# Design review: an antibody Fv against a HicB-like antitoxin

The target was a protein containing a HicB-like antitoxin domain, from a toxin–antitoxin system.

Target sequence: MQRIIKAEIYFDGESYCARTLDIDVFTQGKTLDEVIKNLKEAVALHLEDEVGYGLQGQSSILAMMEVAV

The binder was an antibody Fv, numbered here sequentially along each chain.

Starting design: VH: QVQLVESGGGVVRPGRSLRLSCAASGFIINRFNMNWVRQAPGKGLEWVAYIRRGDGETYYRDSVKGRFTISRDDSKNTLYLQMNSLRTEDTAVYYCARERRLRIAPDNEYYIMNVWGLGTTVTVSS VL: DIVMTQSPLSLSVTPGEPASISCRSSQSLLRKHGNYFLDWYLQKPGHSPQLLIYLNSVQRSGVPDRFSGSGSGTEYTLKISRVEAEDVGVYYCMQNLEYSRTFGQGTKLEIK

A model of the two together, with the target as the first chain:
Amino acid sequence: MQRIIKAEIYFDGESYCARTLDIDVFTQGKTLDEVIKNLKEAVALHLEDEVGYGLQGQSSILAMMEVAV
Amino acid sequence: QVQLVESGGGVVRPGRSLRLSCAASGFIINRFNMNWVRQAPGKGLEWVAYIRRGDGETYYRDSVKGRFTISRDDSKNTLYLQMNSLRTEDTAVYYCARERRLRIAPDNEYYIMNVWGLGTTVTVSS
Amino acid sequence: DIVMTQSPLSLSVTPGEPASISCRSSQSLLRKHGNYFLDWYLQKPGHSPQLLIYLNSVQRSGVPDRFSGSGSGTEYTLKISRVEAEDVGVYYCMQNLEYSRTFGQGTKLEIK
């Protein structure tokens, strides 16, 4: 079984922020690359702590970011 | 399913002792910081104590230091609050609450109380 | 100890109208990277507290978008853009800067 974790990424005026929608994860970074790296690590930490998440398979992150044109 | 169930509340006279239990299910208790938070009748919330995940370091509000002891039994997956020398101002509903670790950045962690039990009532009166 | 002061202590709101709850801390709750270590809780009648907002402005997963938090320094605000009947209860701010957490006195929200 594979789990897709939904997140939004946004800039709050000072930092890039990432917030997951279905679990409680929030992280920040100075660059988009940094916040994505931190999000991956924070989600992995969250999943490691769950009992019953041990159903086999990989997790992935589906992130959305609003970009002005 | 993550759940916390408190028990052990009751009516006792000042100066007596009482031990509260909080049975945890759906997670391994020593992987999370665990708290006791209380609420006196008609009053607001008051943090009482917590025990840190892993090493079990304990912290208390000043008004209960030396009288209350927070502990956990990892084999029973249960949190405890031993309350000695009880006073009338300790009368409250006692909640246990689990903290979730948020890693905001590699050098920046935050903890949120996102799972709460239903509470158990302690009444201290003469 | 950090003292948390809420105002108003009670409010009555017509459904569909906005509500605003203020929380003041006796010292800044600012920490590294511009984060304010303040959380908001709702306690519905007959229930245990539930977390709504953490880090001043981050909605807990599953919390409706009509709830928002803002503020800086020592002044913080929870806003409900359009109050619904299910929003009834007591709202608490809590500082999470020190291990000895402290709550505001609570704000009771009622439907008019």
């Amino acid at each position: 079984m594979q789990r897709i974790i939904k997140a939004e990424i946004y800039f709050d005026g000072e930092s890039y922020c990432a917030r997951t929608l279905d679990i409680d994860v929030f992280t920040q970074g100075k660059t988009l690359d940094e916040v994505i790296k931190n999000l991956k690590e924070a989600v992995a930490l969250h999943l490691e702590d769950e009992v019953g998440y041990g159903l086999q398979g990989q997790s992935s992150i589906l992130a959305m970011m609003e970009v002005a044109v | 399913q993550v759940q916390l169930v408190e028990s052990g509340g009751g009516v006792v006279r000042p100066g007596r002792s009482l031990r509260l239990s909080c049975a945890a299910s759906g997670f391994i208790i020593n992987r999370f910081n665990m708290n006791w938070v209380r609420q006196a009748p008609g009053k607001g919330l008051e943090w009482v104590a917590y025990i840190r995940r892993g090493d079990g370091e304990t912290y208390y509000r000043d008004s209960v230091k030396g009288r209350f002891t927070i502990s956990r039994d990892d084999s029973k997956n249960t949190l405890y609050l031993q309350m000695n020398s009880l006073r009338t101002e300790d009368t409250a509903v006692y909640y246990c609450a689990r903290e979730r670790r948020l890693r905001i950045a590699p050098d920046n962690e935050y903890y949120i109380m996102n799972v709460w039990g239903l509470g158990t009532t302690v009444t201290v009166s003469s | 100890d950090i003292v948390m002061t809420q105002s108003p202590l009670s409010l009555s709101v017509t459904p569909g109208e906005p509500a605003s709850i203020s929380c003041r801390s006796s010292q800044s709750l600012l920490r590294k990277h511009g984060n304010y270590f303040l959380d908001w809780y709702l306690q519905k009648p007959g229930h245990s507290p539930q977390l709504l907002i953490y880090l001043n402005s981050v909605q807990r997963s599953g919390v409706p978008d009509r709830f928002s938090g803002s503020g800086s320094g020592t002044e913080y605000t929870l806003k409900i853009s359009r109050v619904e009947a299910e929003d009834v209860g007591v709202y608490y701010c809590m500082q999470n800067l020190e291990y000895s957490r402290t709550f505001g006195q609570g704000t009771k929200l009622e439907i008019k």

The site comprised a strand carrying F26, T27 and Q28, the acidic loop before it with D22 and D24, R19 on another strand, and a helix presenting L45, H46, E48 and D49. Initially, the heavy chain reached from the helix to the strand, while the light chain lay over F26 and the loop.

All structures and binding outcomes were computed predictions, and none was measured. Each round made substitutions in the best design so far, called the working design, and was compared with it.

## Round 1: heavy-chain L102Q

Heavy-chain L102Q was predicted to improve binding relative to the starting design. This CDR-H3 leucine had only grazed target D24 and V25, whereas glutamine hydrogen-bonded to the backbone of D24 and F26. The amide probably satisfied exposed backbone groups that a hydrocarbon side chain could not. The substitution entered the working design.

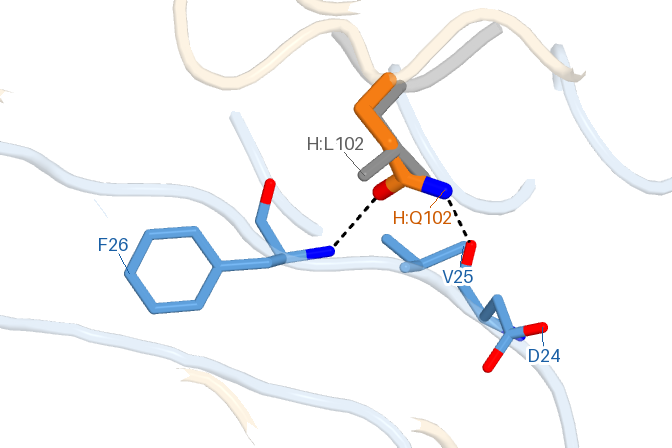
Heavy-chain L102Q, with the old side chain in gray, the new one in orange, and target D24, V25 and F26 in blue. These views use one predicted model apiece and draw its polar contacts as dashes; the discussion ignores those that don't recur across predictions.

## Round 2: light-chain V58W

Following light-chain V58W, the modelled complex showed impaired binding. Valine in CDR-L2 had rested against target R19 and F26, and tryptophan extended that contact to Y10. Contacts appeared elsewhere too, including a salt bridge from heavy-chain R31 to target E48. However, light-chain R60 lost its salt bridge to target D24, and light-chain Y54 and S61 left target F26 and D22, respectively. The bulky ring may have unsettled its neighbours. Valine was retained.

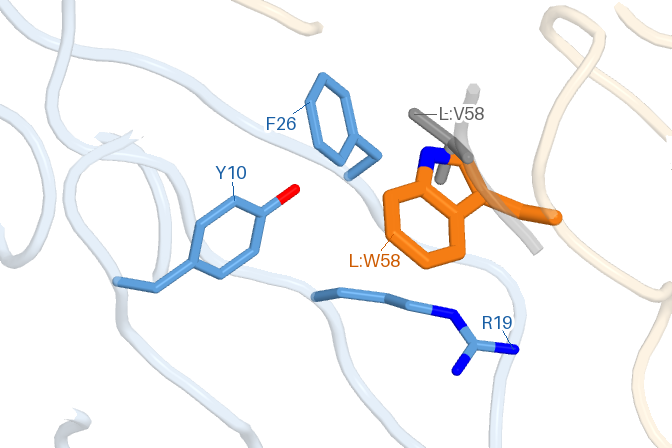
Light-chain V58W beside target Y10, R19 and F26.

## Round 3: heavy-chain F27M and light-chain S61E

The predicted effect of heavy-chain F27M with light-chain S61E on binding was negative. Either residue at heavy-chain 27, in CDR-H1, merely brushed target V51. Light-chain S61, in CDR-L2, had lain against target D22 and I23 and hydrogen-bonded to D24 through both backbone and side chain. Glutamate kept the backbone bond but replaced the hydroxyl with a negative charge near D24. Repulsion was a plausible cause, although the substitutions were not separated. Neither was kept.

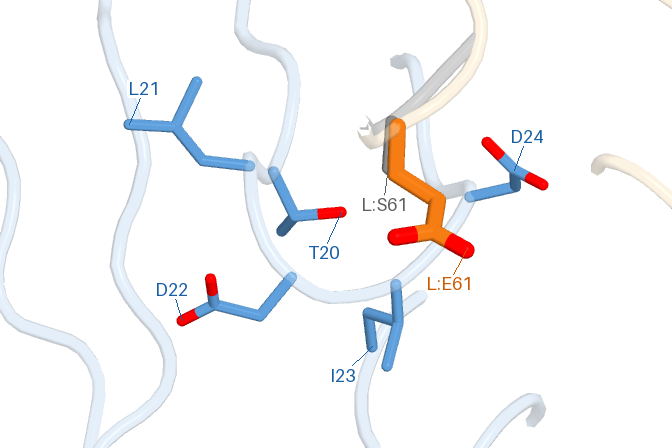
Light-chain S61E with target T20, L21, D22, I23 and D24.

## Round 4: heavy-chain Q102N

The heavy-chain Q102N variant was predicted to bind about as well as the working design. The shorter amide kept the hydrogen bond to the backbone of target F26, lost that to D24, and settled against V25 and F26. The added packing may have offset the missing bond. Glutamine stayed.

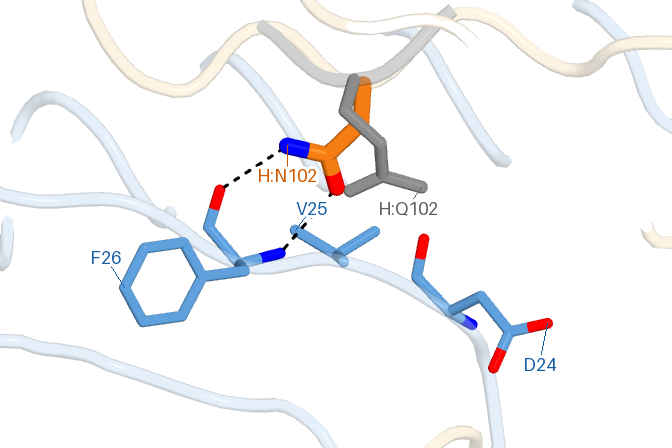
Heavy-chain Q102N near target D24, V25 and F26.

## Round 5: heavy-chain R100H/R103D

Computed binding under heavy-chain R100H/R103D was severely impaired. In CDR-H3, R100 had packed against and hydrogen-bonded to target H46 while forming a salt bridge with D49. Histidine preserved the H46 contacts and reached D24, but lost the bridge. Heavy-chain R103 had lain along target L45, and aspartate exchanged that packing for a backbone hydrogen bond to T27. Shifting the loop toward negative charge probably suited this acidic site poorly, but neither substitution could be blamed alone. Both were dropped.

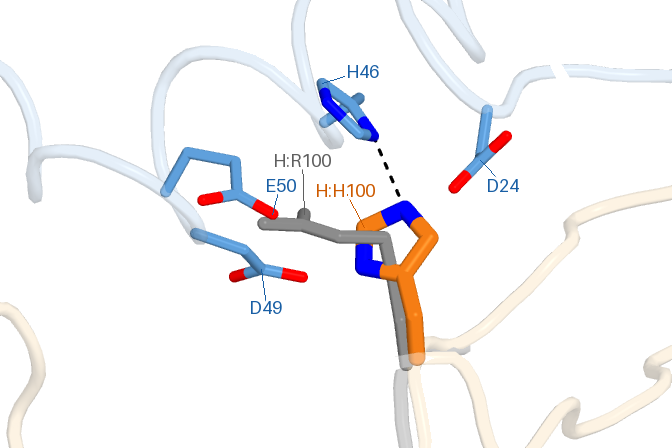
Heavy-chain R100H among target D24, H46, D49 and E50.

## Round 6: heavy-chain R31Y/I104K

Under heavy-chain R31Y/I104K, predicted binding was far worse. In the working design, R31 of CDR-H1 had formed a salt bridge with target D49. I104 of CDR-H3 had nestled against target F26, T27 and Q28, pairing its backbone with that of Q28. The variant could not be placed reliably on the target, so its contacts were unknown. Losing the arginine or putting a charge at a closely packed position could each have been costly. The working design stood.

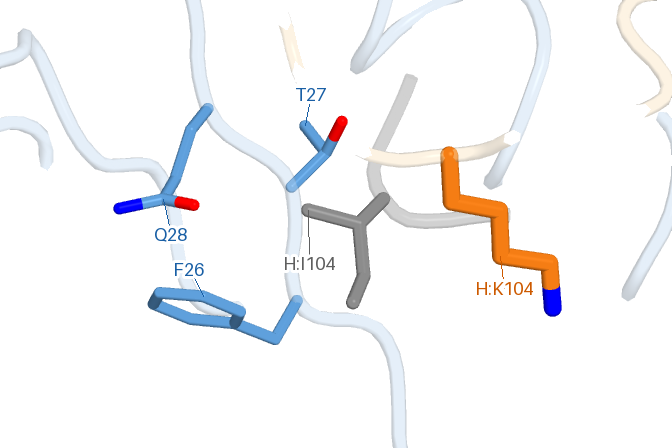
Heavy-chain I104K with target F26, T27 and Q28.

## Round 7: heavy-chain I112N and light-chain V58F

Heavy-chain I112N with light-chain V58F left predicted binding essentially unchanged. Asparagine in CDR-H3 gave up the isoleucine's contact with target D24, while phenylalanine covered target R19 and F26 as valine had. Nearby, heavy-chain R100 gained packing against target D24 and a hydrogen bond to its backbone, as heavy-chain Q102 and light-chain R60 lost their polar contacts there. Gains and losses may have cancelled. Neither substitution was carried forward.

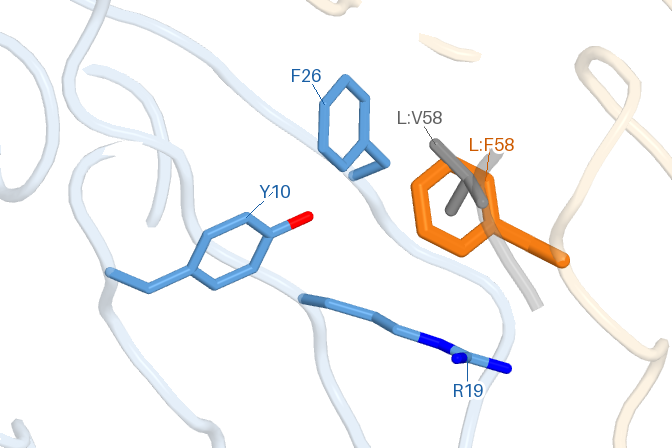
Light-chain V58F beside target Y10, R19 and F26.

## Round 8: light-chain L55W/V58M

Following light-chain L55W/V58M, modelled binding fell sharply. Both original CDR-L2 residues had pressed against target F26, with V58 also meeting R19. No dependable arrangement of the new complex emerged. Larger side chains may have overcrowded the space around F26, though there were no contacts to confirm this. The pair was discarded.

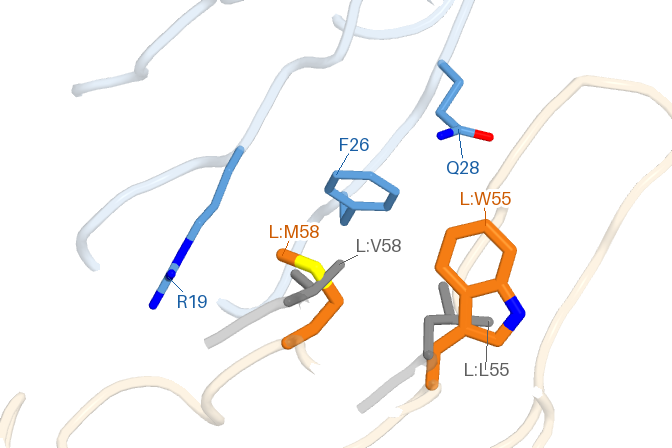
Light-chain L55W/V58M with target R19, F26 and Q28.

## Round 9: heavy-chain R100L

The computed effect of heavy-chain R100L on binding was positive. Leucine surrendered the hydrogen bond to target H46 and the salt bridge to D49, and packed against D24 and H46. A compact nonpolar side chain may have filled this space without the cost of stripping water from a charge. Arginine was thus dispensable here, which cast suspicion on R103D in round 5 without clearing the histidine. R100L joined the working design.

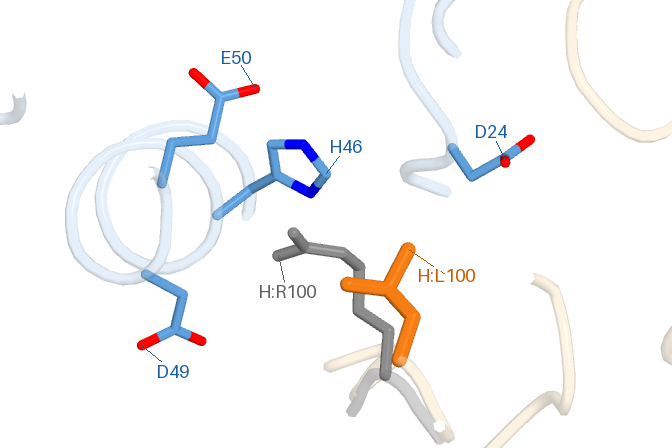
Heavy-chain R100L among target D24, H46, D49 and E50.

## Round 10: heavy-chain P106S

The heavy-chain P106S variant was predicted to bind worse. The CDR-H3 proline had only skimmed target N38 and E41, and serine made no lasting contact. Heavy-chain R103 and I104 gained backbone hydrogen bonds to target T27 but lost their packing against L45 and T27, respectively. Proline probably helped by holding the loop in shape, and it was retained.

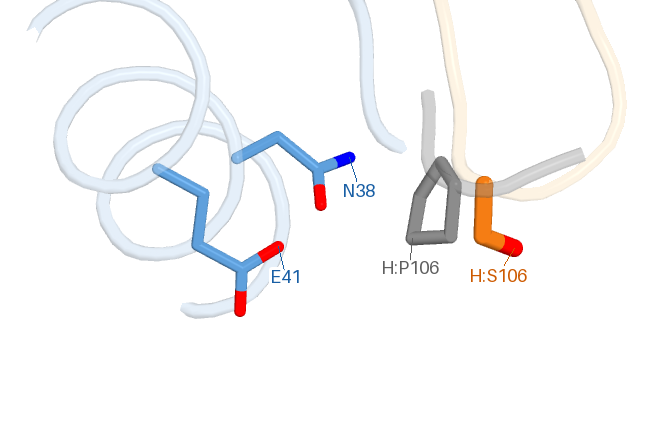
Heavy-chain P106S near target N38 and E41.

## Round 11: heavy-chain N114D and light-chain N35L

Predicted binding under heavy-chain N114D with light-chain N35L was improved. In CDR-L1, leucine replaced a hydrogen bond to target Q28 with packing against F26 and Q28, and light-chain H33 gained a backbone hydrogen bond to Q28. In CDR-H3, N114 had been at the fringe of target D24, and aspartate had no consistent contact. The contacts suggested better burial of F26 as the reason, but the contribution of N114D was not isolated. Both were carried forward.

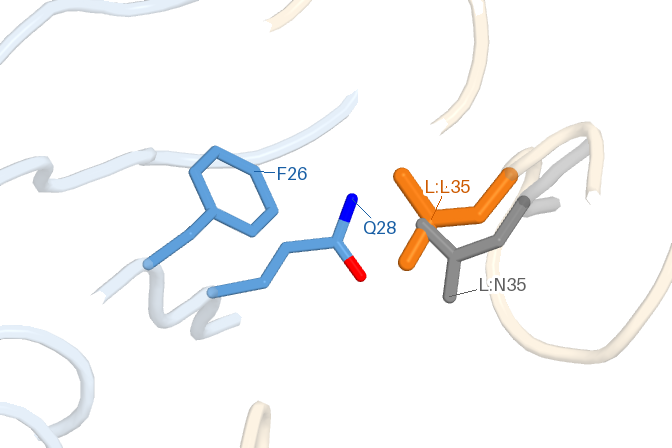
Light-chain N35L beside target F26 and Q28.

## Round 12: heavy-chain F32I/I112Q

Under heavy-chain F32I/I112Q, computed binding was much worse. The ring of F32 in CDR-H1 had leaned on target D49, a contact isoleucine did not maintain. Glutamine at heavy-chain 112 remained as peripheral to target D24 as isoleucine had been. Light-chain Q59 also lost a backbone hydrogen bond to target R19. The missing ring may have mattered, but either substitution could have driven the decline, and neither was kept.

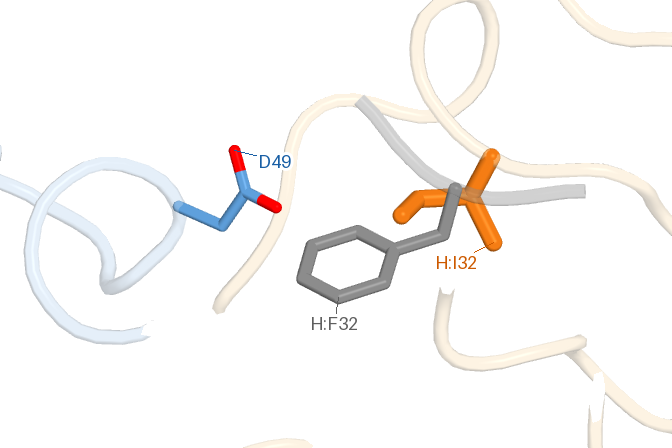
Heavy-chain F32I near target D49.

## Round 13: light-chain L35H

Light-chain L35H was predicted to weaken binding relative to the working design. Histidine touched and hydrogen-bonded to target Q28 but no longer covered F26. Light-chain H33 and Q59 lost their backbone hydrogen bonds to the target, and heavy-chain D114 came near the like charge of target D24. Together with round 11, this suggested that nonpolar packing served this position better than a hydrogen bond. Leucine stayed.

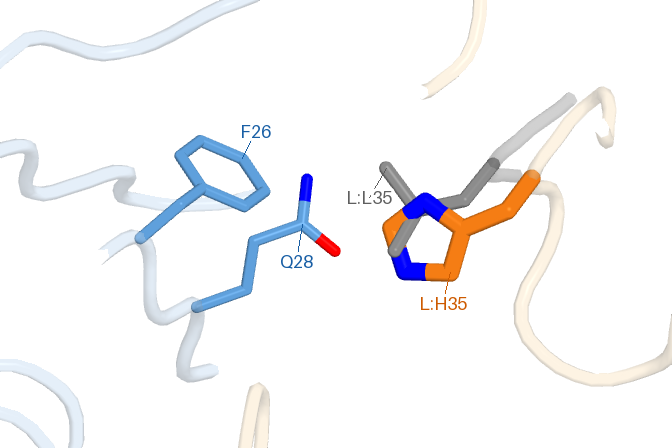
Light-chain L35H beside target F26 and Q28.

## Round 14: heavy-chain I112Y

Following heavy-chain I112Y, the modelled complex showed greatly impaired binding. Both residues made only glancing contact with target D24, so the contacts did not explain the result. Tyrosine might have been too bulky for its surroundings within the Fv. Isoleucine was retained.

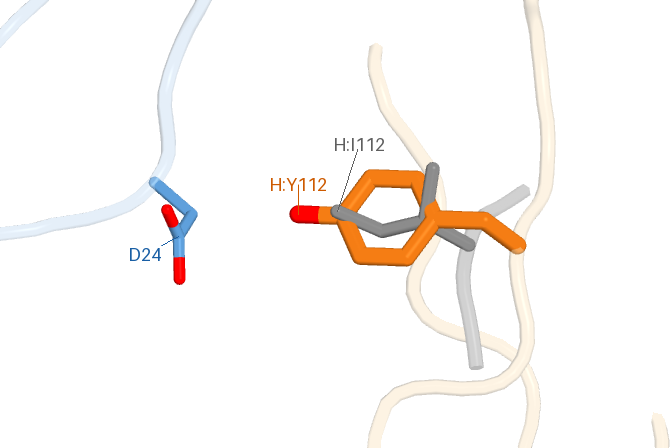
Heavy-chain I112Y near target D24.

## Round 15: heavy-chain R31M/R101K

The predicted effect of heavy-chain R31M/R101K on binding was strongly negative. R31 had hydrogen-bonded to the backbone of target E48, whereas methionine simply rested against D49. In CDR-H3, R101 had lightly touched target L45, and lysine made no stable contact. Removing a positive hydrogen-bond donor from the acidic end of the helix was one plausible cause, but a structural role for R101 remained possible. Neither substitution was adopted.

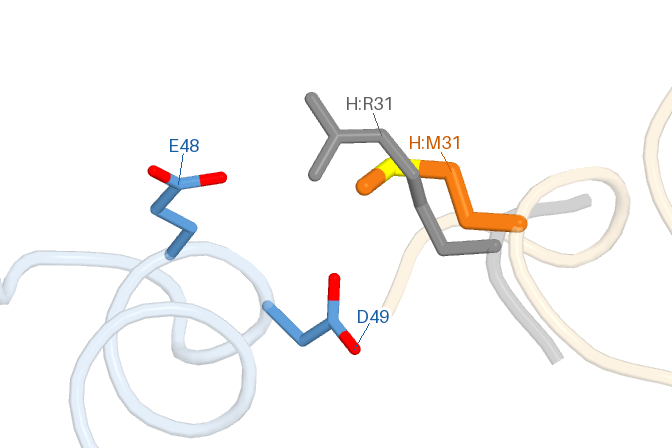
Heavy-chain R31M with target E48 and D49.

## The best design

The best design carried heavy-chain R100L/L102Q/N114D and light-chain N35L. It was predicted to bind far better than the start, and its interface was modelled with confidence.

Final design: VH: QVQLVESGGGVVRPGRSLRLSCAASGFIINRFNMNWVRQAPGKGLEWVAYIRRGDGETYYRDSVKGRFTISRDDSKNTLYLQMNSLRTEDTAVYYCARELRQRIAPDNEYYIMDVWGLGTTVTVSS VL: DIVMTQSPLSLSVTPGEPASISCRSSQSLLRKHGLYFLDWYLQKPGHSPQLLIYLNSVQRSGVPDRFSGSGSGTEYTLKISRVEAEDVGVYYCMQNLEYSRTFGQGTKLEIK

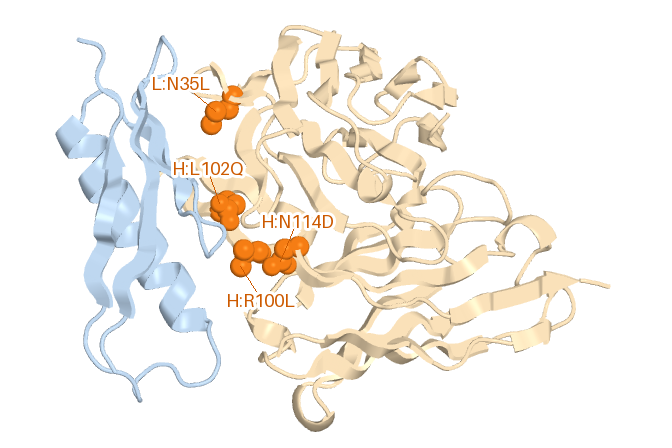
The whole final complex, with the target in pale blue, the binder in pale orange, and side chains that differ from the start as orange spheres.

## What this target wants from a binder

The predictions favored nonpolar packing around target F26, supplied by heavy-chain I104 and light-chain L35, Y54, L55 and V58. They also favored an amide at heavy-chain 102 to engage the target backbone, and leucine at heavy-chain 100 against target D24 and H46. The acidic loop was met by the small hydroxyl of light-chain S61 and the positive charge of light-chain R60. Along the helix, the preferred design kept heavy-chain R31, F32 and R103, with P106 probably shaping CDR-H3.

The clearest choices to avoid, each predicted to weaken binding alone, were tryptophan at light-chain 58, histidine at light-chain 35, serine at heavy-chain 106 and tyrosine at heavy-chain 112. Acids at light-chain 61 or heavy-chain 103, lysine at heavy-chain 104 and tryptophan at light-chain 55 were also suspect, although each was tested only in a pair.